A nanobody against bacterial ribosomal protein L36

Target, ribosomal protein L36: MDRLQRLIFSYYREEPALQQLLQPLHSCRMRRSWGSVRIECRDDGHLEDVSALLGYVREPLAALDLGRQIVLRGSGSRQRSYPMHVPFPSDQLA

Starting nanobody, numbered sequentially along the chain: QVQLVESGGGMVQPGGSLRLSCAASGFTFSTGLMHWVRRAPGKGPEWVSTIVLATGNTYYADSVKGRFTISRDNAKNTLYLQMNSLKPEDTALYYCAKDDEYYATSIFGAAYWGQGTQVTVSS

Predicted starting complex, target first:
């Protein structure tokens, strides 16, 4: 488990539910590069699992100011980018 | 508007089974997480189970593993919790909840909640 993974799980050390929900992060490779936190997933399904957890992943990284964006990468060329700073709320469910 | 409506609760004897339903409206089952959370009398909320809507992957609290199964029917826009081998300690008000992948930082702070359905397990 790399240092960024350990940081996230430690941030939630008193949250048993999140220790279980965040298990998809164990098989990610996470690194800081070019002002980003980059998260490499095994495949596109894994990317979808991690993307669903984005808020939980972002919170500890943003609290420690570890970059300007988070980049999730799946297999092939599939990639998603998110700002490290939480934007104004939007109607994502409509 | 998003609405979640739970049903299927009731009284059962220890060892019995129930299936809870959560009818969803105002969104489709495409992204984010849905949870079952329960609150026993006089206690705080307890996470029970989660499904990832995009992938169908499921997660369970240790206290319910092997006994409860979360599932969904996308055509009916409904989430389910099959509860088997029920015990008195499963007695609680059961809620379904939906969070937003951008803003979720706590399971108990999910964006949308139902009203709950009561499950009572007693002799």
């Amino acid at each position: 488990m790399d240092r960024l993974q350990r940081l996230i799980f430690s941030y939630y050390r008193e949250e048993p539910a999140l220790q279980q929900l965040l298990q998809p992060l164990h098989s990610c490779r996470m690194r800081r590069s070019w002002g980003s936190v980059r998260i490499e997933c095994r495949d596109d399904g894994h990317l979808e699992d991690v993307s669903a957890l984005l808020g939980y992943v972002r919170e500890p990284l943003a609290a420690l100011d570890l970059g300007r964006q988070i980049v999730l990468r799946g297999s092939g060329s599939r990639q998603r980018s998110y700002p490290m700073h939480v934007p104004f709320p939007s109607d994502q469910l409509a | 508007q998003v609405q979640l409506v739970e049903s299927g609760g009731g009284m059962v004897q220890p060892g019995g089974s129930l299936r809870l339903s959560c009818a969803a409206s105002g969104f489709t089952f495409s992204t984010g997480l849905m949870h079952w959370v329960r609150r026993a009398p006089g206690k705080g909320p307890e996470w029970v189970s989660t499904i990832v809507l995009a992938t169908g992957n499921t997660y369970y609290a240790d206290s319910v593993k092997g006994r409860f199964t979360i599932s969904r029917d996308n055509a009916k826009n409904t989430l389910y919790l099959q509860m088997n081998s029920l015990k008195p300690e499963d007695t609680a008000l059961y809620y379904c909840a939906k969070d937003d992948e951008y803003y979720a930082t706590s399971i108990f702070g999910a964006a949308y909640w139902g009203q709950g359905t009561q499950v009572t397990v007693s002799s």

All structures and binding outcomes described here are computed predictions rather than measurements.

Variant 1. The binder's CDR3 edit Tyr102 to Met leaves the modelled interface about level with the starting design. Methionine keeps the backbone hydrogen bond to target Arg58 and the contact with target Tyr82, but no longer reaches Leu54. A flexible hydrophobic chain seems an adequate substitute for the ring in this setting. The starting design remains the running best.

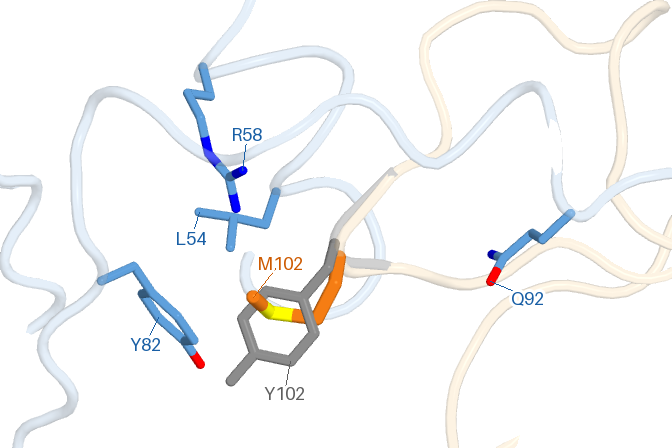
Binder Tyr102 to Met, with the old side chain in gray, the new one in orange, and target Leu54, Arg58, Tyr82 and Gln92 in blue. These views use one predicted model apiece and draw its polar contacts as dashes; only those that persist from model to model count as bonds in the text.

Variant 2. Asn57 to Arg in CDR2 comes with Glu101 to Lys and Ile107 to Glu in CDR3, and the modelled interface deteriorates sharply. Beforehand, Asn57 hydrogen-bonds to target Asp49, Glu101 lies against target Ala52, and Ile107 sits among target Ala17, Leu18 and Leu21. The variant cannot be placed reliably, so its contacts are unknown. A charge in that nonpolar patch could be costly, but the three effects cannot be separated.

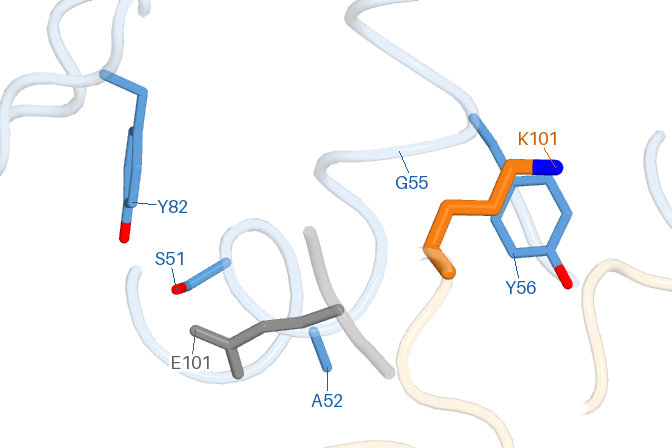
Glu101 to Lys, laid onto the earlier design's pose, near target Ser51, Ala52, Gly55, Tyr56 and Tyr82.

Variant 3. With Glu101 to Trp in CDR3, the modelled interface improves. Both residues touch target Ala52 and form a backbone-to-backbone hydrogen bond with target Gly55, but tryptophan also reaches the target's Leu54 and Tyr82. Its broad indole ring probably suits these hydrophobic neighbours better than a carboxylate, which is costly to take out of water. This variant becomes the running best.

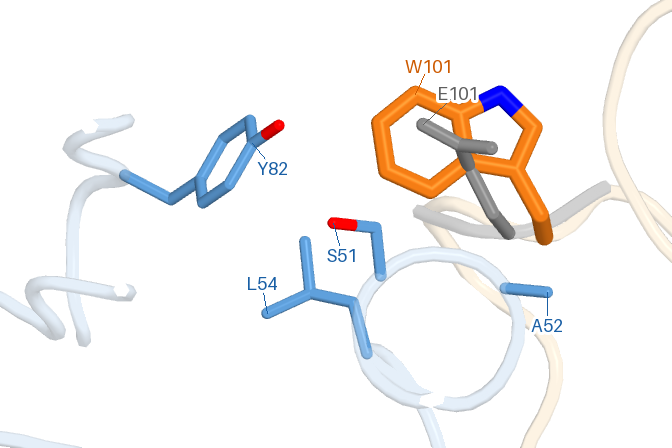
Glu101 to Trp beside target Ser51, Ala52, Leu54 and Tyr82.

Variant 4. Three CDR3 edits, Trp101 to Val, Tyr103 to Gln and Ala104 to Ser, make the modelled interface deteriorate. Valine keeps the bond to target Gly55 but gives up tryptophan's packing. Tyr103 rests on target Val86 and Pro89, whereas glutamine only grazes Val86. Serine stays against target Tyr56 without alanine's backbone bond. Losing two aromatic surfaces is a plausible cause, though no edit is isolated.

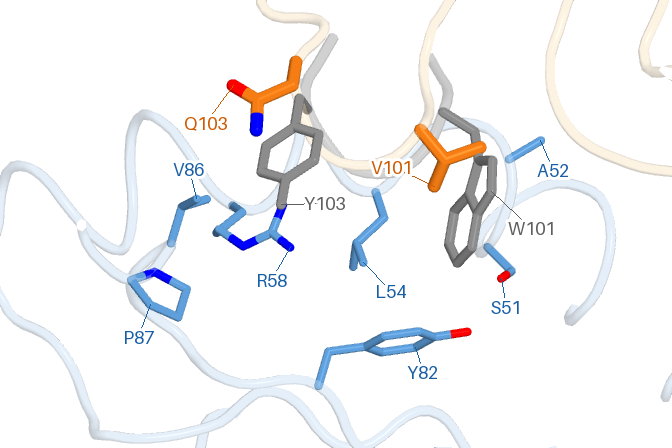
Trp101 to Val and Tyr103 to Gln, with target Ala52, Leu54, Tyr82 and Val86.

Variant 5. Thr50 to Ile in CDR2 joins Trp101 to Thr and Thr105 to Pro in CDR3. The modelled interface deteriorates greatly, and no dependable pose emerges. In the running best, Thr50 touches target Leu21 and Thr105 touches target Glu59. Removing the indole at 101 may sacrifice packing, and proline may distort the loop by restricting its backbone, but neither explanation can be singled out.

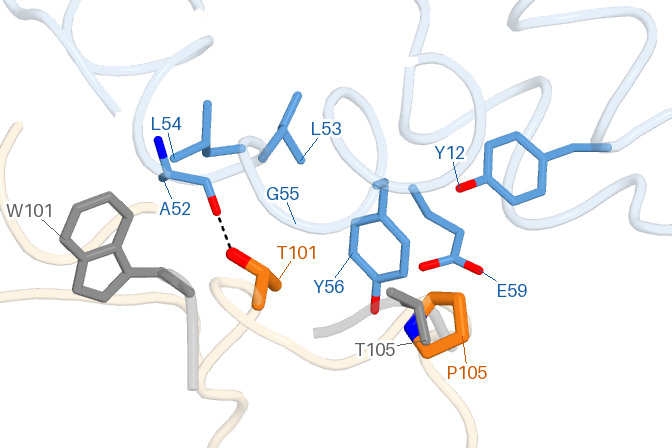
Trp101 to Thr and Thr105 to Pro, with target Tyr12, Ala52, Leu54, Tyr56 and Glu59.

Variant 6. After Leu33 to Tyr in CDR1, the modelled interface deteriorates. Leucine contacts target Leu21 and Ala52. Tyrosine leaves Leu21, lies against Ala52, Leu53 and Tyr56, and hydrogen-bonds to the Ala52 backbone. Elsewhere, binder Tyr59 and Tyr60 gain contacts with target Gln20 as binder Asp62 loses its own, and binder Thr55 loses its packing on target Glu48 and its bond to Asp49. The larger ring may shift the binder at a cost that outweighs the local gains.

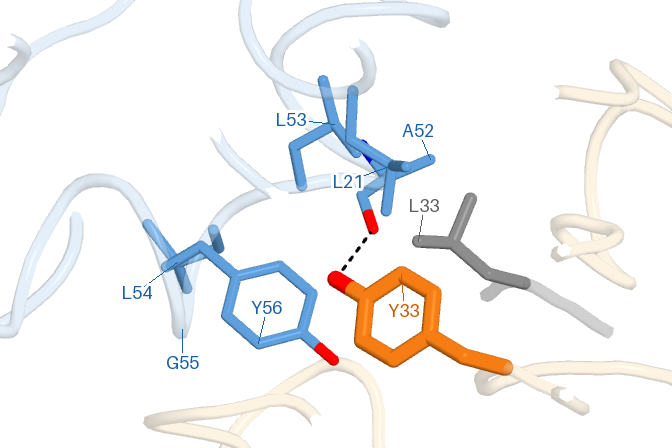
Leu33 to Tyr among target Leu21, Ala52, Leu53 and Tyr56.

Variant 7. The CDR1 edit His35 to Arg makes the modelled interface deteriorate severely. Histidine only brushes target Leu21 and Tyr56, while arginine presses against Leu21. New contacts with target Leu53 and Asp49 appear elsewhere, but binder Thr55 stops packing against Asp49, binder Asp62 loses its bond to target Gln20, and binder Tyr102 parts from target Tyr82. A long, charged side chain beside a leucine probably fits poorly and unsettles its neighbours.

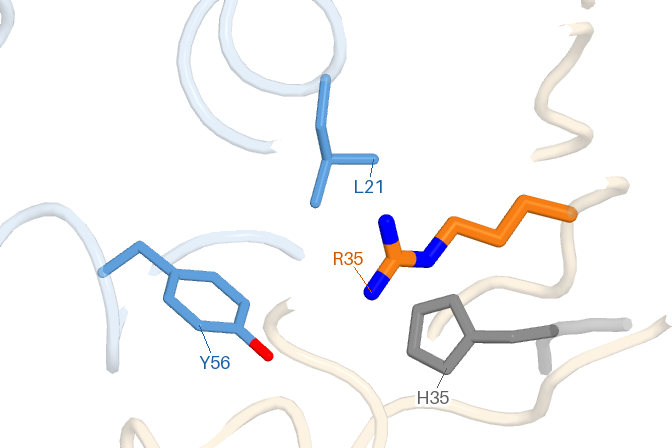
His35 to Arg beside target Leu21 and Tyr56.

Variant 8. Tyr103 to Trp enlarges a CDR3 aromatic, and the modelled interface deteriorates. Tryptophan retains tyrosine's contacts with Val86 and Pro89 in a target loop and adds Pro87 and Phe88. The contacts do not explain the result, a reminder that touching more residues need not mean fitting better.

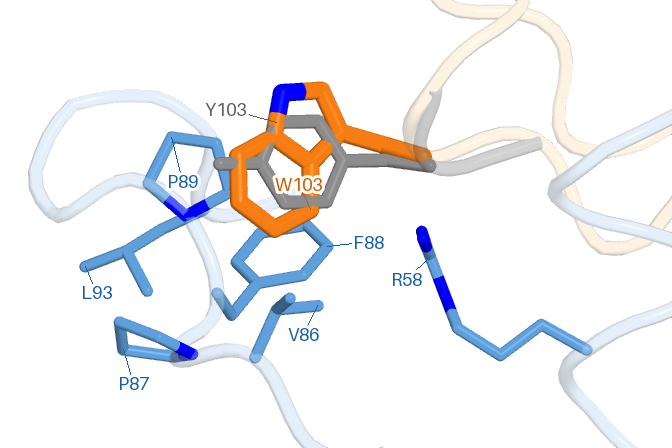
Tyr103 to Trp with target Val86, Pro87, Phe88, Pro89 and Leu93.

Variant 9. With Ile107 to Leu in CDR3, the modelled interface deteriorates. Both isomers sit against Ala17, Leu18 and Leu21 on a target helix, and the only contact lost is the hydrogen bond from binder Asp62 to target Gln20. Isoleucine branches closer to the backbone, so its shape may suit this patch better, although the local contacts show no difference.

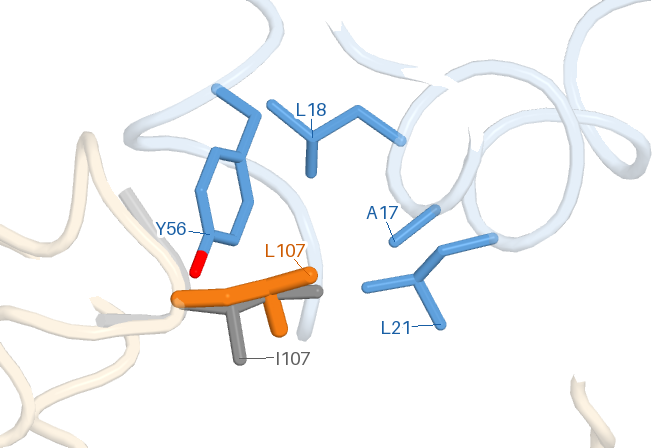
Ile107 to Leu near target Ala17, Leu18, Leu21 and Tyr56.

Variant 10. Tyr102 to Met returns, now next to Trp101, and the modelled interface deteriorates sharply. In the running best, tyrosine touches target Leu54, Tyr82 and Val86 and makes a backbone hydrogen bond to Arg58. Methionine keeps only Leu54 and Tyr82. Binder Trp101 also trades its bond with target Gly55 for one to the Ser51 backbone, and binder Tyr103 gains one to the backbone of target Pro87. The same edit is neutral in variant 1, so its predicted effect depends on the neighbouring residue.

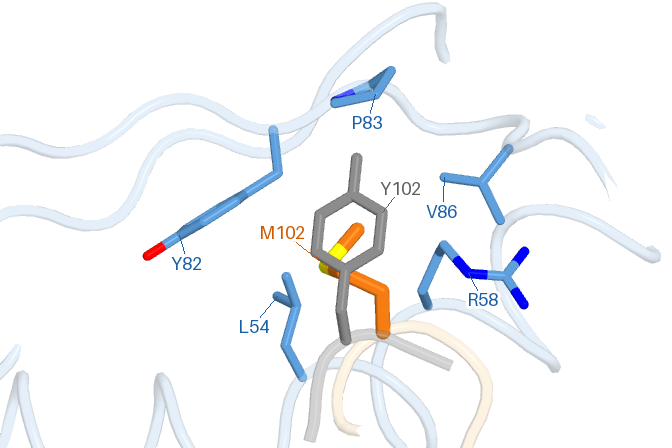
Tyr102 to Met with target Leu54, Arg58, Tyr82, Pro83 and Val86.

Variant 11. Leu33 to Arg is the sole edit, and the modelled interface deteriorates greatly. In the running best, this CDR1 leucine lies against target Leu21 and Ala52, whereas the arginine variant has no trustworthy placement. These nonpolar side chains probably offer nothing to compensate for burying a charge. Together with the tyrosine result, this suggests that position 33 prefers a hydrophobic residue of moderate size.

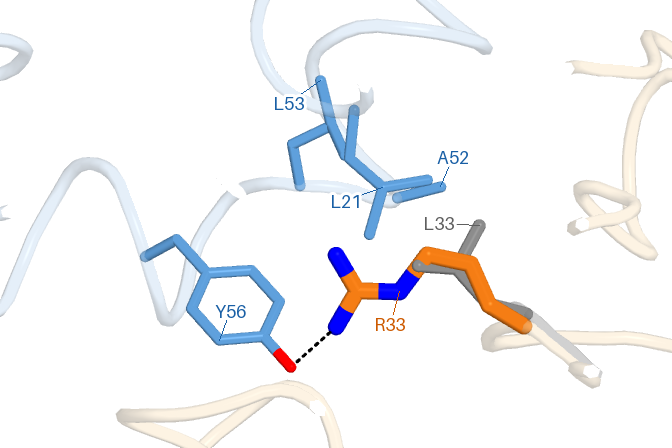
Leu33 to Arg near target Leu21, Ala52, Leu53 and Tyr56.

Variant 12. Under the CDR3 edit Tyr102 to His, the modelled interface deteriorates severely. The smaller, more polar ring keeps the backbone bond to target Arg58 and the contact with Tyr82, but loses Leu54 and Val86. Methionine in variant 10 also loses Val86, which tyrosine does not engage in the starting design. Reaching this target residue may therefore be part of why tyrosine matters once Trp101 is present.

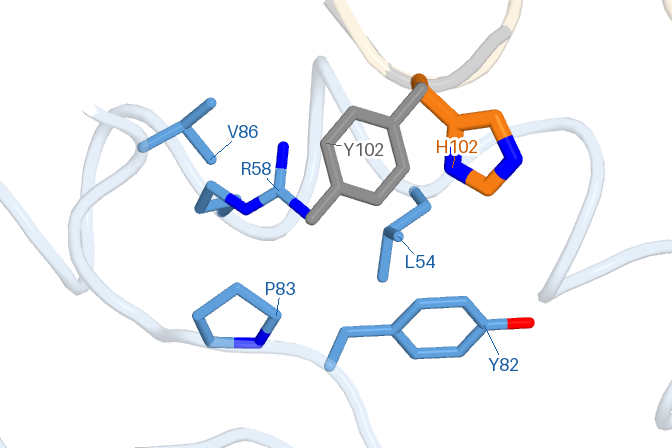
Tyr102 to His with target Leu54, Arg58, Tyr82, Pro83 and Val86.

Variant 13. Asn57 to Lys in CDR2 accompanies Trp101 to Val and Ile107 to Trp in CDR3. The modelled interface deteriorates steeply, leaving the binder's position uncertain. Lysine may disturb the bond to target Asp49, valine offers less surface to target Leu54 and Tyr82, and tryptophan may crowd the patch around target Leu18. Any of these could contribute.

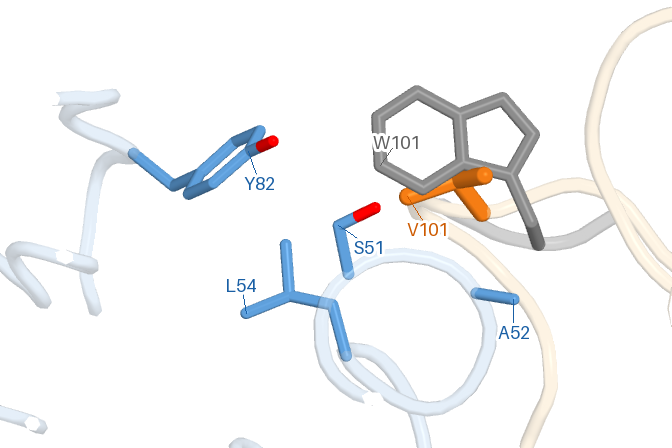
Trp101 to Val beside target Ser51, Ala52, Leu54 and Tyr82.

Variant 14. Tyr59 to Thr shortens a CDR2 side chain, and the modelled interface improves. Tyrosine lies on target Leu21 and Pro24, while threonine contacts Gln20 instead. Binder Trp101 also picks up packing against target Ser51. The gain may come from the Gln20 contact or from a small resettling of the binder. Thr59 joins Trp101 in the running best.

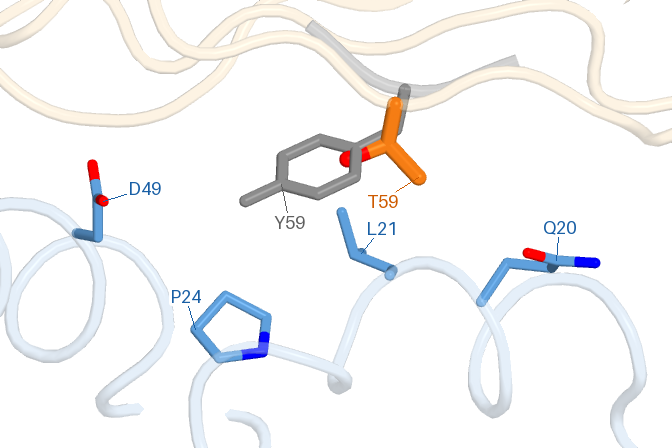
Tyr59 to Thr with target Gln20, Leu21, Pro24 and Asp49.

Variant 15. Gly32 to Ile in CDR1 is combined with Asp100 to Leu and Ser106 to Pro in CDR3, and the modelled interface deteriorates greatly. No reliable pose is found. Before the edits, Gly32 just skims target Ala52, Asp100 has no lasting target contact, and Ser106 makes a backbone hydrogen bond to target Tyr56. Replacing flexible glycine or introducing proline, which lacks a backbone NH, could reshape the loops, but the cause is unresolved.

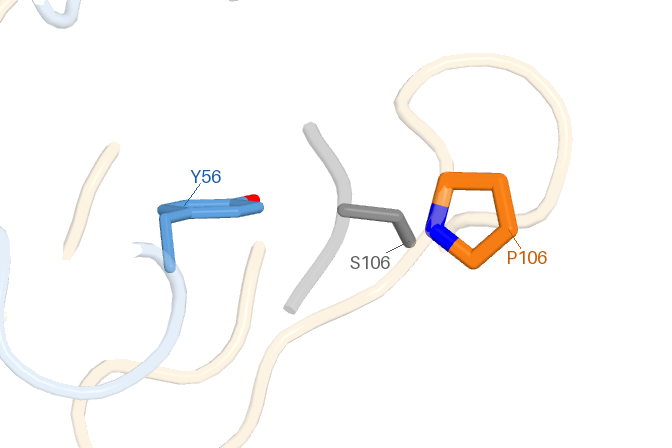
Ser106 to Pro beside target Tyr56.

Variant 16. Asn57 to Ser arrives with two reversions, Thr59 to Tyr and Trp101 to Glu, and the modelled interface deteriorates. Serine still hydrogen-bonds to target Asp49 but stops packing against it. Tyrosine returns to target Leu21 and Pro24, and glutamate touches target Ala52 in place of Ser51, Leu54 and Tyr82. Binder Leu33 also loses target Leu21, and binder Ile107 loses a backbone bond to target Tyr56. Undoing two earlier gains plausibly explains the decline, with serine's share unknown.

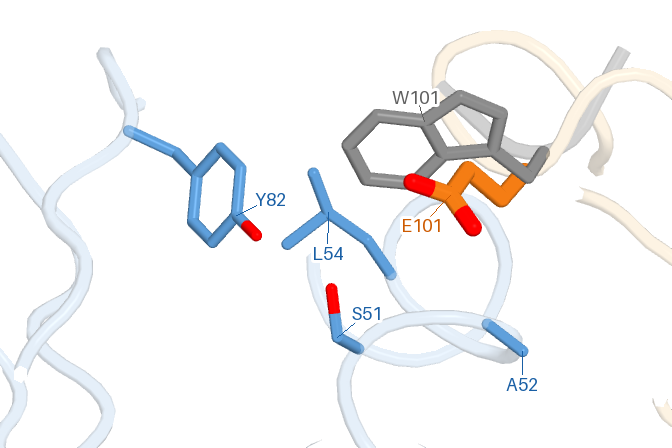
Trp101 to Glu near target Ser51, Ala52, Leu54 and Tyr82.

Variant 17. Ala104 to Ser, alone in CDR3, leaves the modelled interface essentially unchanged. The backbone-to-backbone bond with target Tyr56 persists, and a further hydrogen bond replaces alanine's packing on that residue. The trade appears even, which hints that the other edits matter more in variant 4, although the background differs. The running best keeps Ala104.

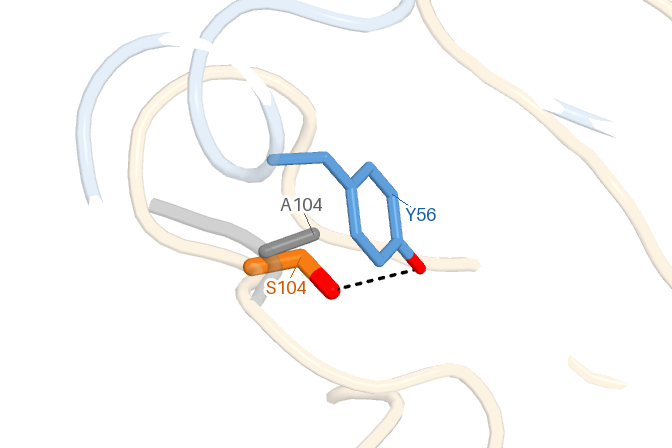
Ala104 to Ser beside target Tyr56.

Variant 18. With Thr31 to Phe in CDR1, plus Asn57 to Thr and Thr59 to Trp in CDR2, the modelled interface improves. Phenylalanine covers target Ser51 and Ala52, where Thr31 has no stable contact, and Thr57 preserves both the bond and the packing with target Asp49. Trp59 spans target Gln20, Leu21 and Pro24, uniting the contacts of threonine and tyrosine, and hydrogen-bonds to the Gln20 backbone. Binder Leu33 moves from target Leu21 to Leu53 and Tyr56, while framework Trp47 takes up Leu21. Binder Trp101 loses its packing on target Ser51 and its bond with Gly55. Added aromatic coverage may drive the gain, but no single edit can be credited. All three enter the running best.

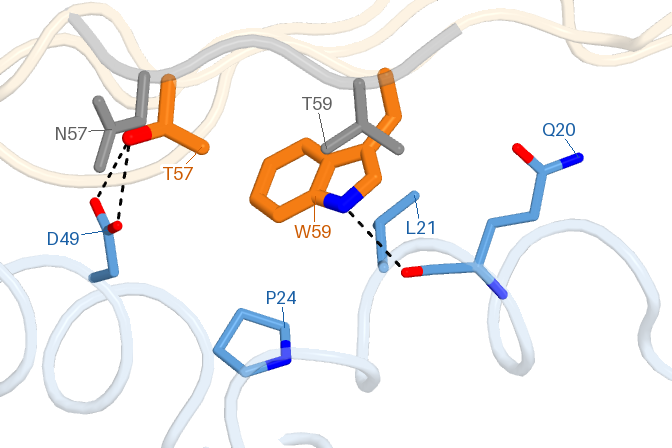
Thr59 to Trp and Asn57 to Thr, with target Gln20, Leu21, Pro24 and Asp49.

The best design overall is variant 18, which differs from the start by Thr31 to Phe, Asn57 to Thr, Tyr59 to Trp and Glu101 to Trp. Its modelled interface is greatly improved over the starting one and is predicted with confidence.

Final sequence: QVQLVESGGGMVQPGGSLRLSCAASGFTFSFGLMHWVRRAPGKGPEWVSTIVLATGTTWYADSVKGRFTISRDNAKNTLYLQMNSLKPEDTALYYCAKDDWYYATSIFGAAYWGQGTQVTVSS

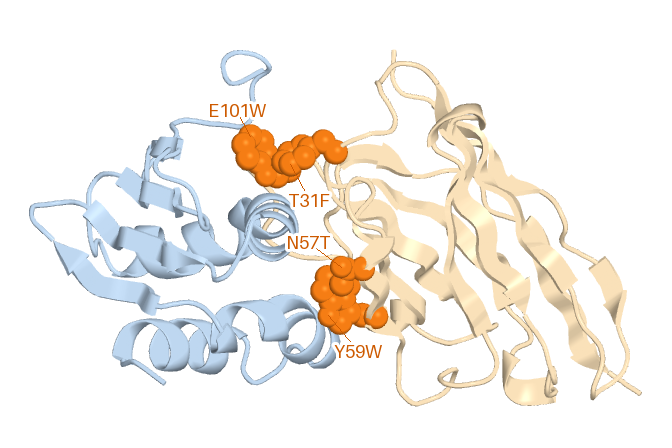
The final complex, with the target in pale blue, the binder in pale orange and the side chains that differ from the start as orange spheres.

Against this target, the predictions favor an aromatic run in the binder's CDR3. Trp101 lies against target Ala52 and Tyr82, Tyr102 bridges target Leu54, Arg58, Tyr82, Pro83 and Val86, and Tyr103 covers the target loop at Val86, Phe88, Pro89 and Leu93. Position 104 accepts either alanine or serine beside target Tyr56.

Along the target's helical surface from Ala17 to Pro24, they favor isoleucine at binder position 107, accompanied by Trp47 and Thr50, and a residue at 59 that engages target Gln20, as threonine and tryptophan do. Around target Ala52, the preferred design has binder Leu33 and Phe31. Small polar side chains at binder positions 55 and 57 hydrogen-bond to target Asp49, and binder Asp99 does so to target Tyr56. The evidence for Phe31, Thr57 and Trp59 applies only to the three together.

The predictions disfavor arginine at binder positions 33 and 35, near target Leu21, and extra bulk in the form of Tyr33 or Trp103. They also argue against replacing Tyr102 with methionine or histidine once Trp101 is present, and against even the conservative edit Ile107 to Leu.